# Mutating an antibody Fv against NAD(P)H-quinone oxidoreductase subunit O

The target is NAD(P)H-quinone oxidoreductase subunit O from Thermosynechococcus vestitus.

Target sequence: MAIKKGDLVKVVAEKLANSLEALASDHRYPPYLFEGRGEVVDIRGDYAQIKFPVPTPTVWLRLDQLEVAQ

Starting Fv, with each chain numbered sequentially: VH: EVQLVQSGAEVKKPGSSVKVSCKASGGSFSDLSISWVRQAPGQGLEWMGGIIIIFDSTNYAQKFQGRVTITADESTSTAYMELSSLRSEDTAVYYCARDIMVFQFWSYLFLSWGQGTLVTVSS VL: NFMLTQPHSVSESPGKTVTISCTRSSGSIGSNSVYWYQQRPGSAPTTVIYRDNKRSSGVPDRFSGSIDSSSNSASLTISGLKTEDEADYYCQSSDTSVNEAVFGGGTKLTVL

In silico complex, binder last:
Amino acid sequence: MAIKKGDLVKVVAEKLANSLEALASDHRYPPYLFEGRGEVVDIRGDYAQIKFPVPTPTVWLRLDQLEVAQ
Amino acid sequence: EVQLVQSGAEVKKPGSSVKVSCKASGGSFSDLSISWVRQAPGQGLEWMGGIIIIFDSTNYAQKFQGRVTITADESTSTAYMELSSLRSEDTAVYYCARDIMVFQFWSYLFLSWGQGTLVTVSS
Amino acid sequence: NFMLTQPHSVSESPGKTVTISCTRSSGSIGSNSVYWYQQRPGSAPTTVIYRDNKRSSGVPDRFSGSIDSSSNSASLTISGLKTEDEADYYCQSSDTSVNEAVFGGGTKLTVL
């Protein structure tokens, strides 16, 4: 199912944990990435901009590390 | 696997400019971040700058600010580095390297390297 | 605004162990990941160590990376030295205060 702007998504923890992004990260991923859903506010290439229901800025995550949430 | 193939060696006169190309294959070009690193003969590696292609976002080392321009052409899957006002000390091998974007930030992990392009600046 | 200092050269005999240091001049070595690159003569660099101590694919177990907070340094250790290990080795980290990649000066490893 293709992810599109406006979808609610959640991070697929296994795919992020096994990714090059995880190897390259200087920071621990914040818990809200794994505990909730975010809204897709934009898509560019293989990346989606996700707004989580927290006061932090949006983040860009790869589409193949996300799935549509119920 | 992303592969990077660079343009051939160049000989330039002082005061001129050089534009080195870096063609990417084996992935989605717009998803890449490309950095440029140079190495003068017998010297170490020196980061010059890079581009996050999907955002057209460039960042340059302070040493090269004002002399370097990094661009990307999505239609040809090619990144470019142009260095202007060349001097003899700009004689070096210039490498492109794939960086990883984490969220929207540079990671500075250089995974894949091009073969290098020798630029010789001589009178 | 930091530098990474490496010894200019190290040498050791085949079968022995060598350690190449990478000392950060200001701020903590642990604040940013340290990567290690191998460059053989006439070739492009290749990544051997990710994120302080992770070997890249195809890198032998005899290569290892570590961080020492007390000396504010990273280290690349190569055990069971082989003549094919003769190369230049660079450490690299990022300076997030100026958003730049920072390379160490490089270490020439000679296997005698």

All structures and binding effects described here are predicted by computation, and none has been measured.

## Heavy-chain S33A

The starting design serves as the current lead. The model cannot place it reliably on the target, so the contacts of S33, a CDR-H1 residue, are unknown. With alanine here, the variant underperforms in silico. Its placement is also uncertain, leaving no structural explanation.

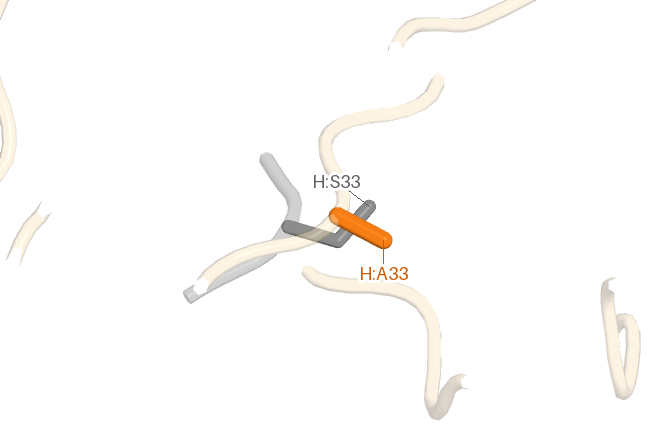
Heavy-chain S33A, with the old side chain gray and the new one orange; target residues, blue in close-ups, are too distant to appear. Here and below, any dashes link polar atoms that lie close in one sampled model; the text counts only contacts that most of the models share.

## Heavy-chain I100V

This mutation trims a carbon from I100 in CDR-H3, whose contacts are undefined. The variant performs about as well as the lead in silico and is not kept. V100 does, however, settle against target L20, E21 and A24, suggesting that valine fits this helical patch.

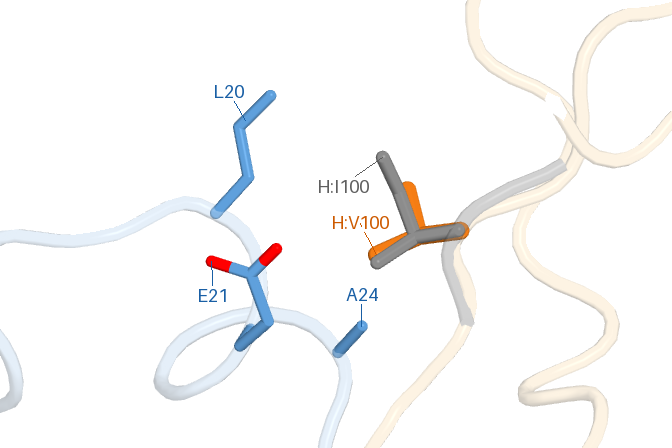
Heavy-chain I100V beside target L20, E21 and A24.

## Heavy-chain I100V and S107A

I100V now accompanies the removal of a hydroxyl at S107, also in CDR-H3. Neither original residue has known partners. Predicted binding is essentially unchanged, and the starting design stays. No dependable complex emerges to show what either new residue does.

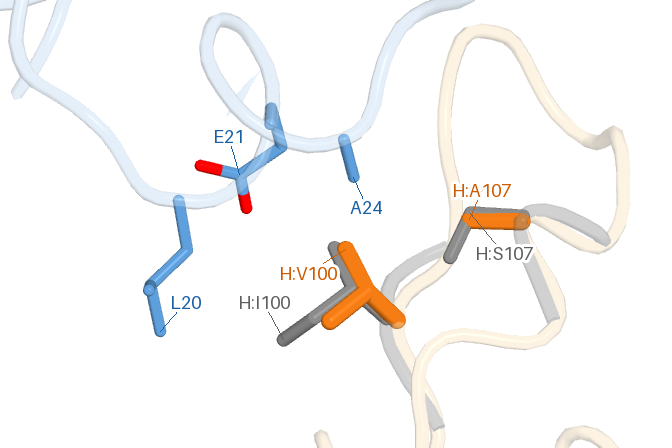
Heavy-chain I100V and S107A with target L20, E21 and A24.

## Heavy-chain F55W and light-chain S33W

Tryptophans replace F55 in CDR-H2 and S33 in CDR-L1, both without established contacts. The variant is less likely to bind, by the model. Added bulk may be responsible, but the binding geometry is too uncertain to tell.

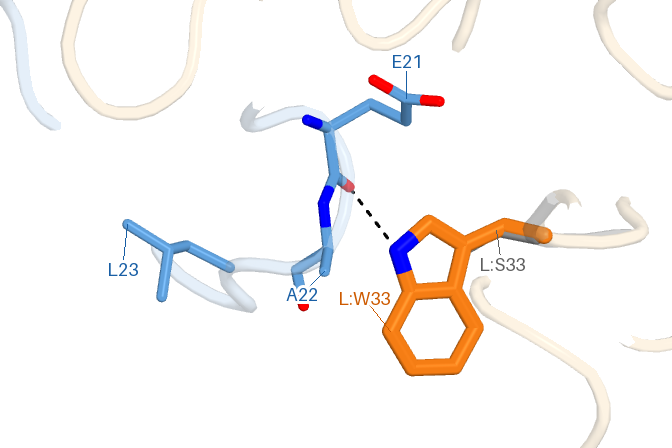
Light-chain S33W near target E21, A22 and L23, with the old binder overlaid on the new pose.

## Heavy-chain I100V and Q104S

Two CDR-H3 residues with unresolved contacts, I100 and Q104, are shortened together. This pair underperforms the lead in silico. Because I100V alone is neutral, suspicion falls on the serine, although there is no reliable structure to say why.

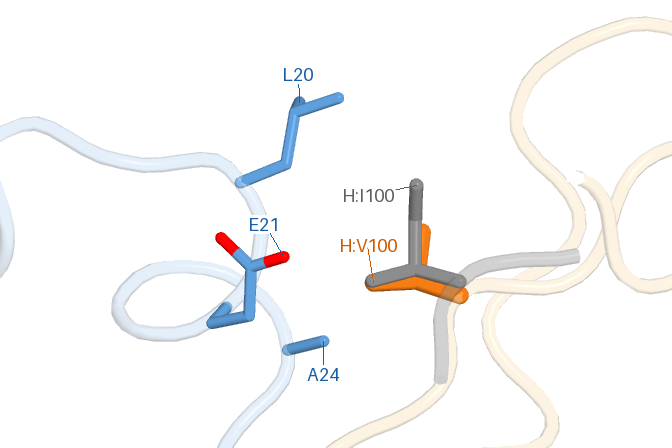
The heavy-chain I100V mutation with target L20, E21 and A24.

## Heavy-chain S28T and I100V

Here I100V is combined with an extra methyl group on S28 in CDR-H1, another residue without defined partners. The variant slightly outperforms the starting design in silico and becomes the current lead.

Heavy-chain T28 hydrogen-bonds to target D46, while V100 again rests on target L20, E21 and A24. Since valine alone brings no gain, threonine probably contributes, perhaps by securing a second part of the site.

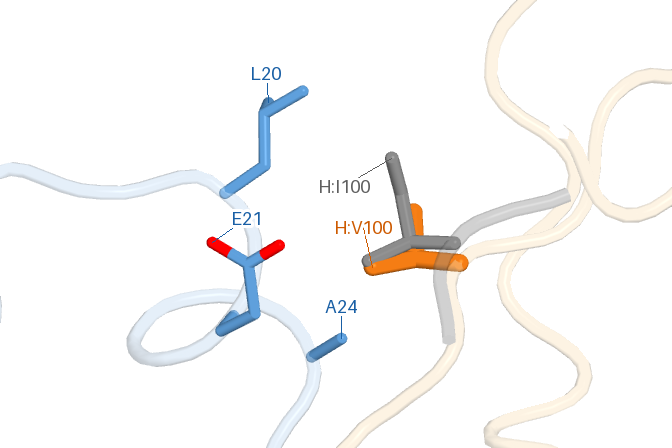
Target L20, E21 and A24 around heavy-chain I100V.

## Heavy-chain D31H and M101V

Histidine replaces D31 in CDR-H1, and valine replaces M101 in CDR-H3. Both original residues lie against target Y47. D31 also forms a salt bridge with target R62 and hydrogen-bonds to the backbone of target D46, touching that residue despite their shared charge.

By the model, the variant is less likely to bind, and it is dropped. It has no reliable placement. Losing the aspartate's polar contacts or the methionine's reach could account for this.

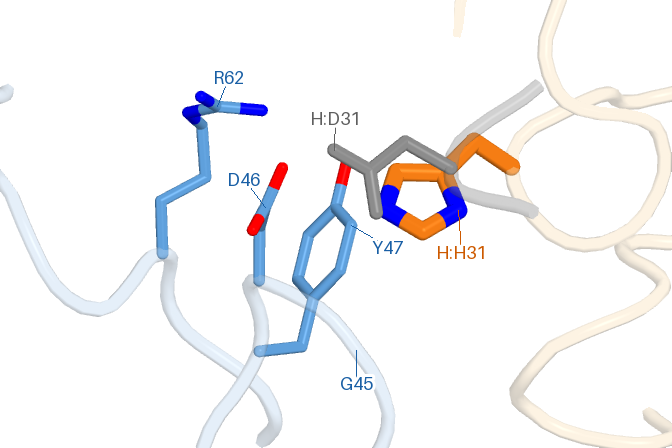
Heavy-chain D31H among target G45, D46, Y47 and R62.

## Heavy-chain T28R and I54M

T28, which hydrogen-bonds to target D46, becomes arginine. In CDR-H2, I54, which touches target Y47, becomes methionine. The result is slightly more likely to bind, by the model, and both mutations are carried forward.

Heavy-chain R28 lies along target G45 and D46 and forms a salt bridge with the latter. M54 reaches target W60 as well as Y47, while heavy-chain Q104 loses its packing against W60. Charge pairing is a plausible source of the small gain, but the two mutations are not separated.

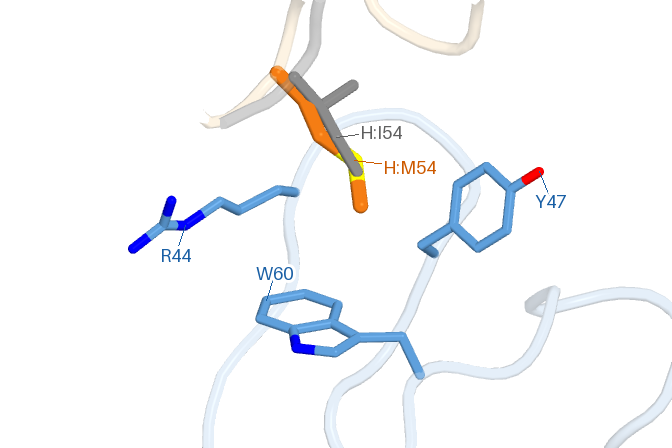
Heavy-chain I54M with target R44, Y47 and W60.

## Heavy-chain F103W and light-chain Y35L

In CDR-H3, F103 nestles among target Y29, L33, V59 and L61. In CDR-L1, Y35 hydrogen-bonds to the backbone of target A24. With tryptophan and leucine in their respective places, the variant underperforms by a wide margin in silico.

The model no longer finds a convincing complex. Tryptophan may overfill the hydrophobic pocket, and leucine has no hydroxyl to offer the target backbone. Either could be costly.

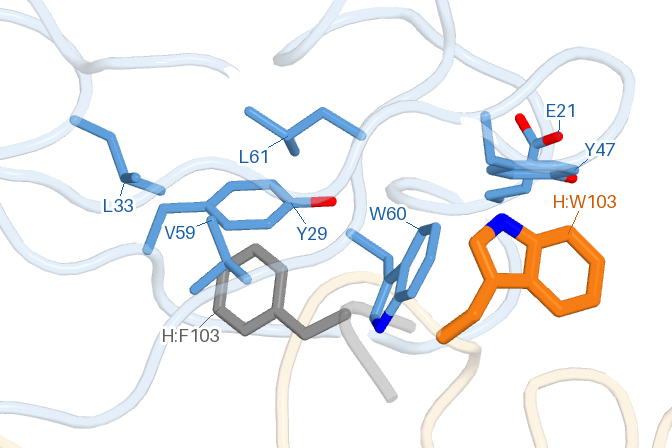
Heavy-chain F103W with target residues including Y29, L33, V59 and L61.

## Heavy-chain L111V

L111 in CDR-H3, which presses against target L20, is shortened to valine. This variant outperforms the current lead in silico and replaces it. V111 only grazes L20, so added contact does not explain the gain. A smaller side chain may let the loop sit more comfortably beside the target helix.

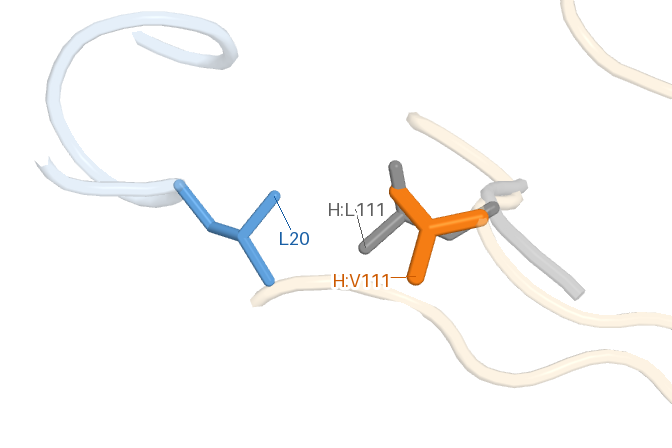
Heavy-chain L111V next to target L20.

## Heavy-chain M54I and light-chain K54E

Heavy-chain M54, which contacts target Y47 and W60 and now makes a backbone hydrogen bond to target R44, reverts to isoleucine. Light-chain K54 in CDR-L2, resting on target L23, becomes glutamate. The variant is about as likely to bind, by the model, so the lead stands.

Isoleucine keeps the hydrogen bond and Y47 contact, trading W60 for packing against R44. Glutamate still touches L23, suggesting that this contact needs no particular charge. Light-chain R51 gains a hydrogen bond to the backbone of target S25 but also approaches the positive target R28; these effects may cancel.

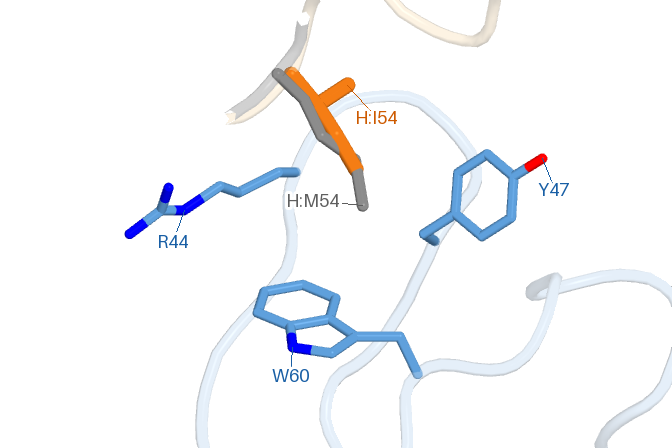
Heavy-chain M54I beside target R44, Y47 and W60.

## Heavy-chain S33A and M54I

The same reversion of M54, partner to target R44, Y47 and W60, is paired with alanine at heavy-chain S33, which has no persistent target contact. In silico, the combination underperforms the lead.

A33 likewise makes no lasting contact, and I54 retains only Y47. Heavy-chain D31 loses its salt bridge to target R62. Heavy-chain F103 exchanges target L33 for H27 and gains a backbone hydrogen bond with target W60. Since S33A is also unfavorable alone, the serine may support the binding loops indirectly.

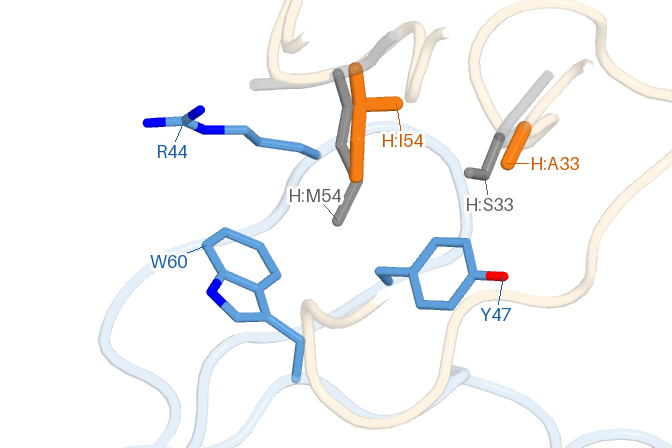
Heavy-chain M54I and S33A with target R44, Y47 and W60.

## Heavy-chain V100W and light-chain K54I

Tryptophan replaces V100 against target L20, E21 and A24, and isoleucine replaces K54 against target L23. The model rates this variant far less likely to bind. No trustworthy arrangement remains. A large indole probably cannot fit where valine meets the helix, although the light-chain mutation may share the blame.

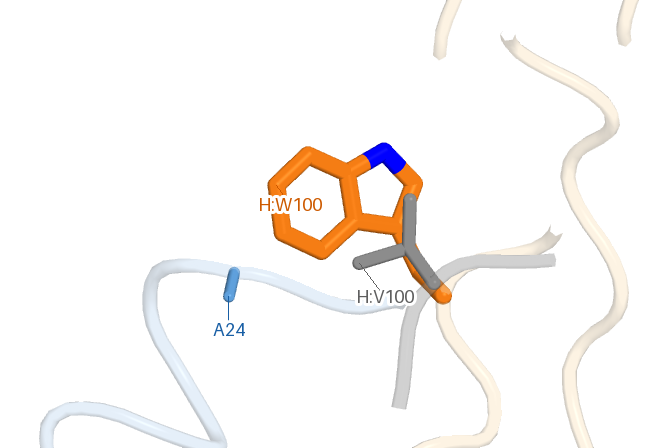
Heavy-chain V100W near target A24, with the old binder superimposed on the new pose.

## Heavy-chain D31N and S107A

D31, which engages target D46, Y47 and R62, becomes a neutral amide. S107, which just brushes target A24, becomes alanine. The variant greatly underperforms in silico, and its position on the target becomes uncertain.

Asparagine cannot form the salt bridge to R62, and S107A appeared harmless earlier. That comparison involved a different, poorly placed design, however, so the loss cannot be assigned to D31N alone.

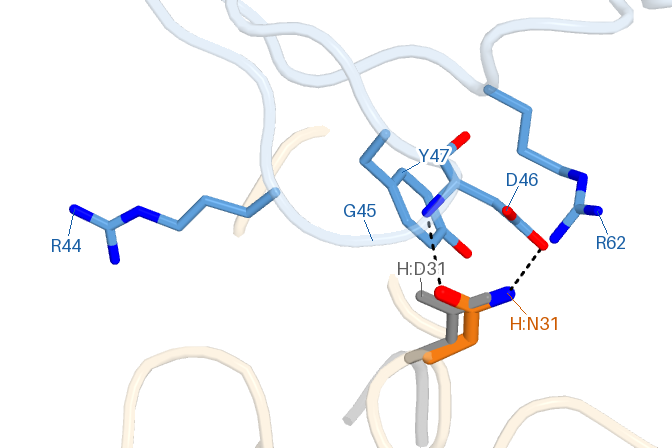
Heavy-chain D31N with target R44, G45, D46, Y47 and R62.

## Heavy-chain Q104G and light-chain E100A

Q104, now only skimming target T58 and W60, becomes glycine. Light-chain E100 in CDR-L3, which has no stable target partner, becomes alanine. The variant is more likely to bind, by the model, and takes over as the current lead.

G104 makes only slight contact with W60, and A100 has no consistent contact. Elsewhere, heavy-chain F103 gains a backbone-to-backbone hydrogen bond with target W60, and heavy-chain L109 meets target L23. Glycine's flexibility may help CDR-H3 settle, though removing the light-chain charge could also matter.

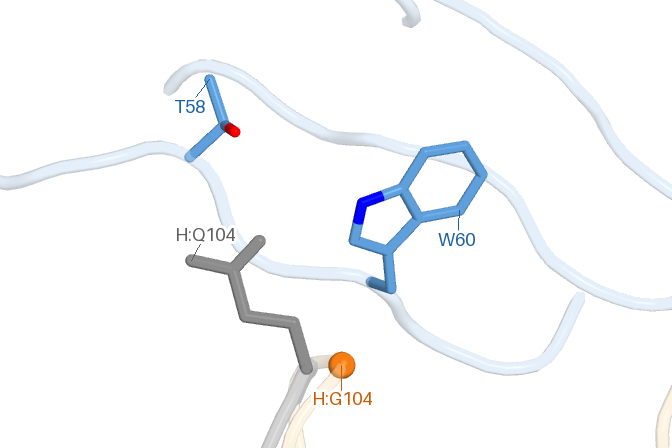
Heavy-chain Q104G beside target T58 and W60.

## Heavy-chain M101D

Aspartate replaces M101, which lies against target Y47. This single mutation makes the design far less likely to bind, by the model. No credible complex is found. The likely cause is that a short, charged side chain cannot reproduce methionine's nonpolar packing and is costly to bury.

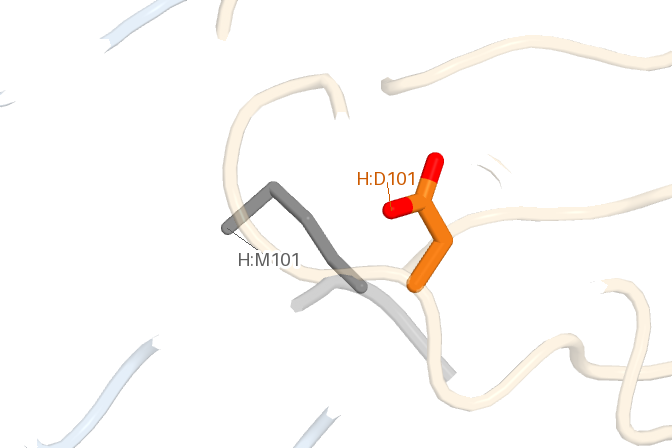
Heavy-chain M101D, with the old binder overlaid on the new pose and no target residue near enough to draw.

## Heavy-chain M54I and light-chain S31R

M54, still in contact with target R44, Y47 and W60, again becomes isoleucine. Light-chain S31 in CDR-L1, at the edge of target D26, becomes arginine. The variant roughly matches the lead in silico and is not adopted.

I54 keeps its backbone hydrogen bond and packs against R44 and Y47, while R31 still only grazes D26. Heavy-chain R28 gains a hydrogen bond to the backbone of target G45, and light-chain N32 gains one to target D26, but heavy-chain L109 leaves target L23. Gains and losses appear to balance.

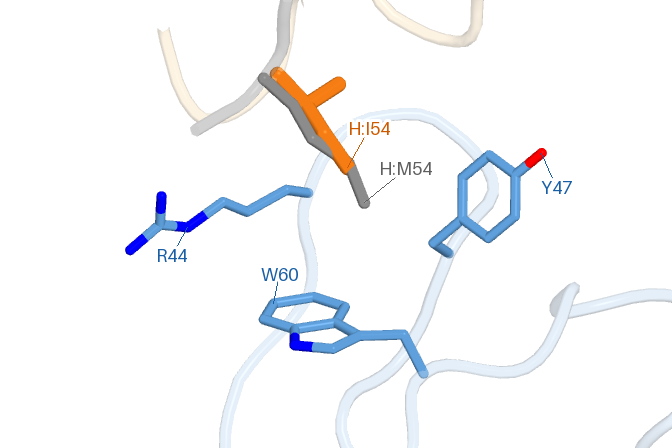
Target R44, Y47 and W60 around heavy-chain M54I.

## Heavy-chain R28T and D31N

Heavy-chain R28, which touches target G45 and forms a salt bridge with D46, returns to threonine. D31 becomes asparagine; in this lead it contacts target D46 and Y47 but no longer pairs with R62. The variant underperforms in silico, so neither mutation is kept.

T28 scarcely reaches D46. N31 preserves the aspartate's packing and its hydrogen bond to the D46 backbone, and adds another to D46 itself. The lost arginine salt bridge is therefore a plausible cause, although neither mutation is isolated.

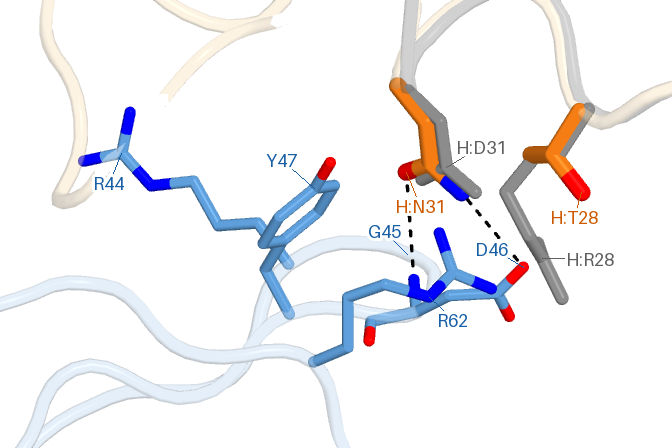
Heavy-chain D31N and R28T with target R44, G45, D46, Y47 and R62.

## The resulting design and what the predictions favor

The best design carries heavy-chain S28R, I54M, I100V, Q104G and L111V, together with light-chain E100A. It far outperforms the starting Fv in silico, although its interface is predicted with only moderate confidence.

Final sequence: VH: EVQLVQSGAEVKKPGSSVKVSCKASGGRFSDLSISWVRQAPGQGLEWMGGIIIMFDSTNYAQKFQGRVTITADESTSTAYMELSSLRSEDTAVYYCARDVMVFGFWSYLFVSWGQGTLVTVSS VL: NFMLTQPHSVSESPGKTVTISCTRSSGSIGSNSVYWYQQRPGSAPTTVIYRDNKRSSGVPDRFSGSIDSSSNSASLTISGLKTEDEADYYCQSSDTSVNAAVFGGGTKLTVL

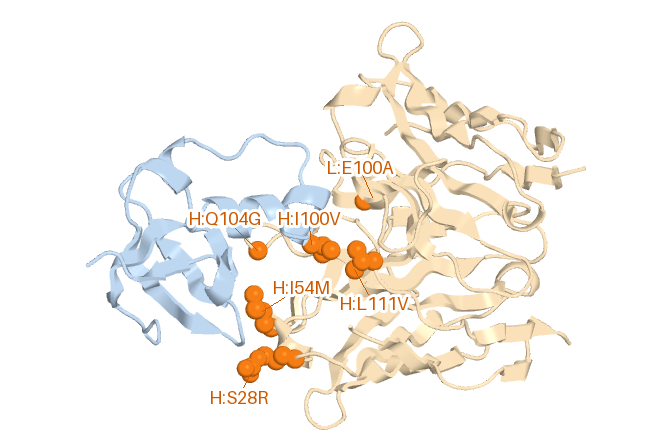
The whole final complex, with the target pale blue, the binder pale orange and side chains that differ from the start as orange spheres.

The predictions favor a hydrophobic CDR-H3 with closely fitted side chains. Heavy-chain F103 sits among target Y29, P30, L33, V59 and L61, and its backbone pairs with target W60. Heavy-chain M101 covers target Y47, while heavy-chain V100, V102 and L109 line the target helix from L20 to A24. Valine is preferred to leucine at heavy-chain 111, and glycine at heavy-chain 104 is favored in combination with light-chain A100.

Around this core, the modelled interface pairs an arginine at heavy-chain 28 with target D46, with heavy-chain D31 alongside. Nonpolar residues at heavy-chain 54 and 55 cover target R44, Y47 and W60, and methionine has no clear advantage over isoleucine at 54. Light-chain S33, Y35 and R51 supply hydrogen bonds along target A24 to D26, while light-chain Y50, R51 and K54 surround target L23.

The predictions argue most directly against aspartate at heavy-chain 101 and alanine at heavy-chain 33. On the weaker evidence of paired mutations, they also discourage tryptophan at heavy-chain 55, 100 or 103 or light-chain 33, serine at heavy-chain 104, and replacement of heavy-chain D31 or light-chain Y35.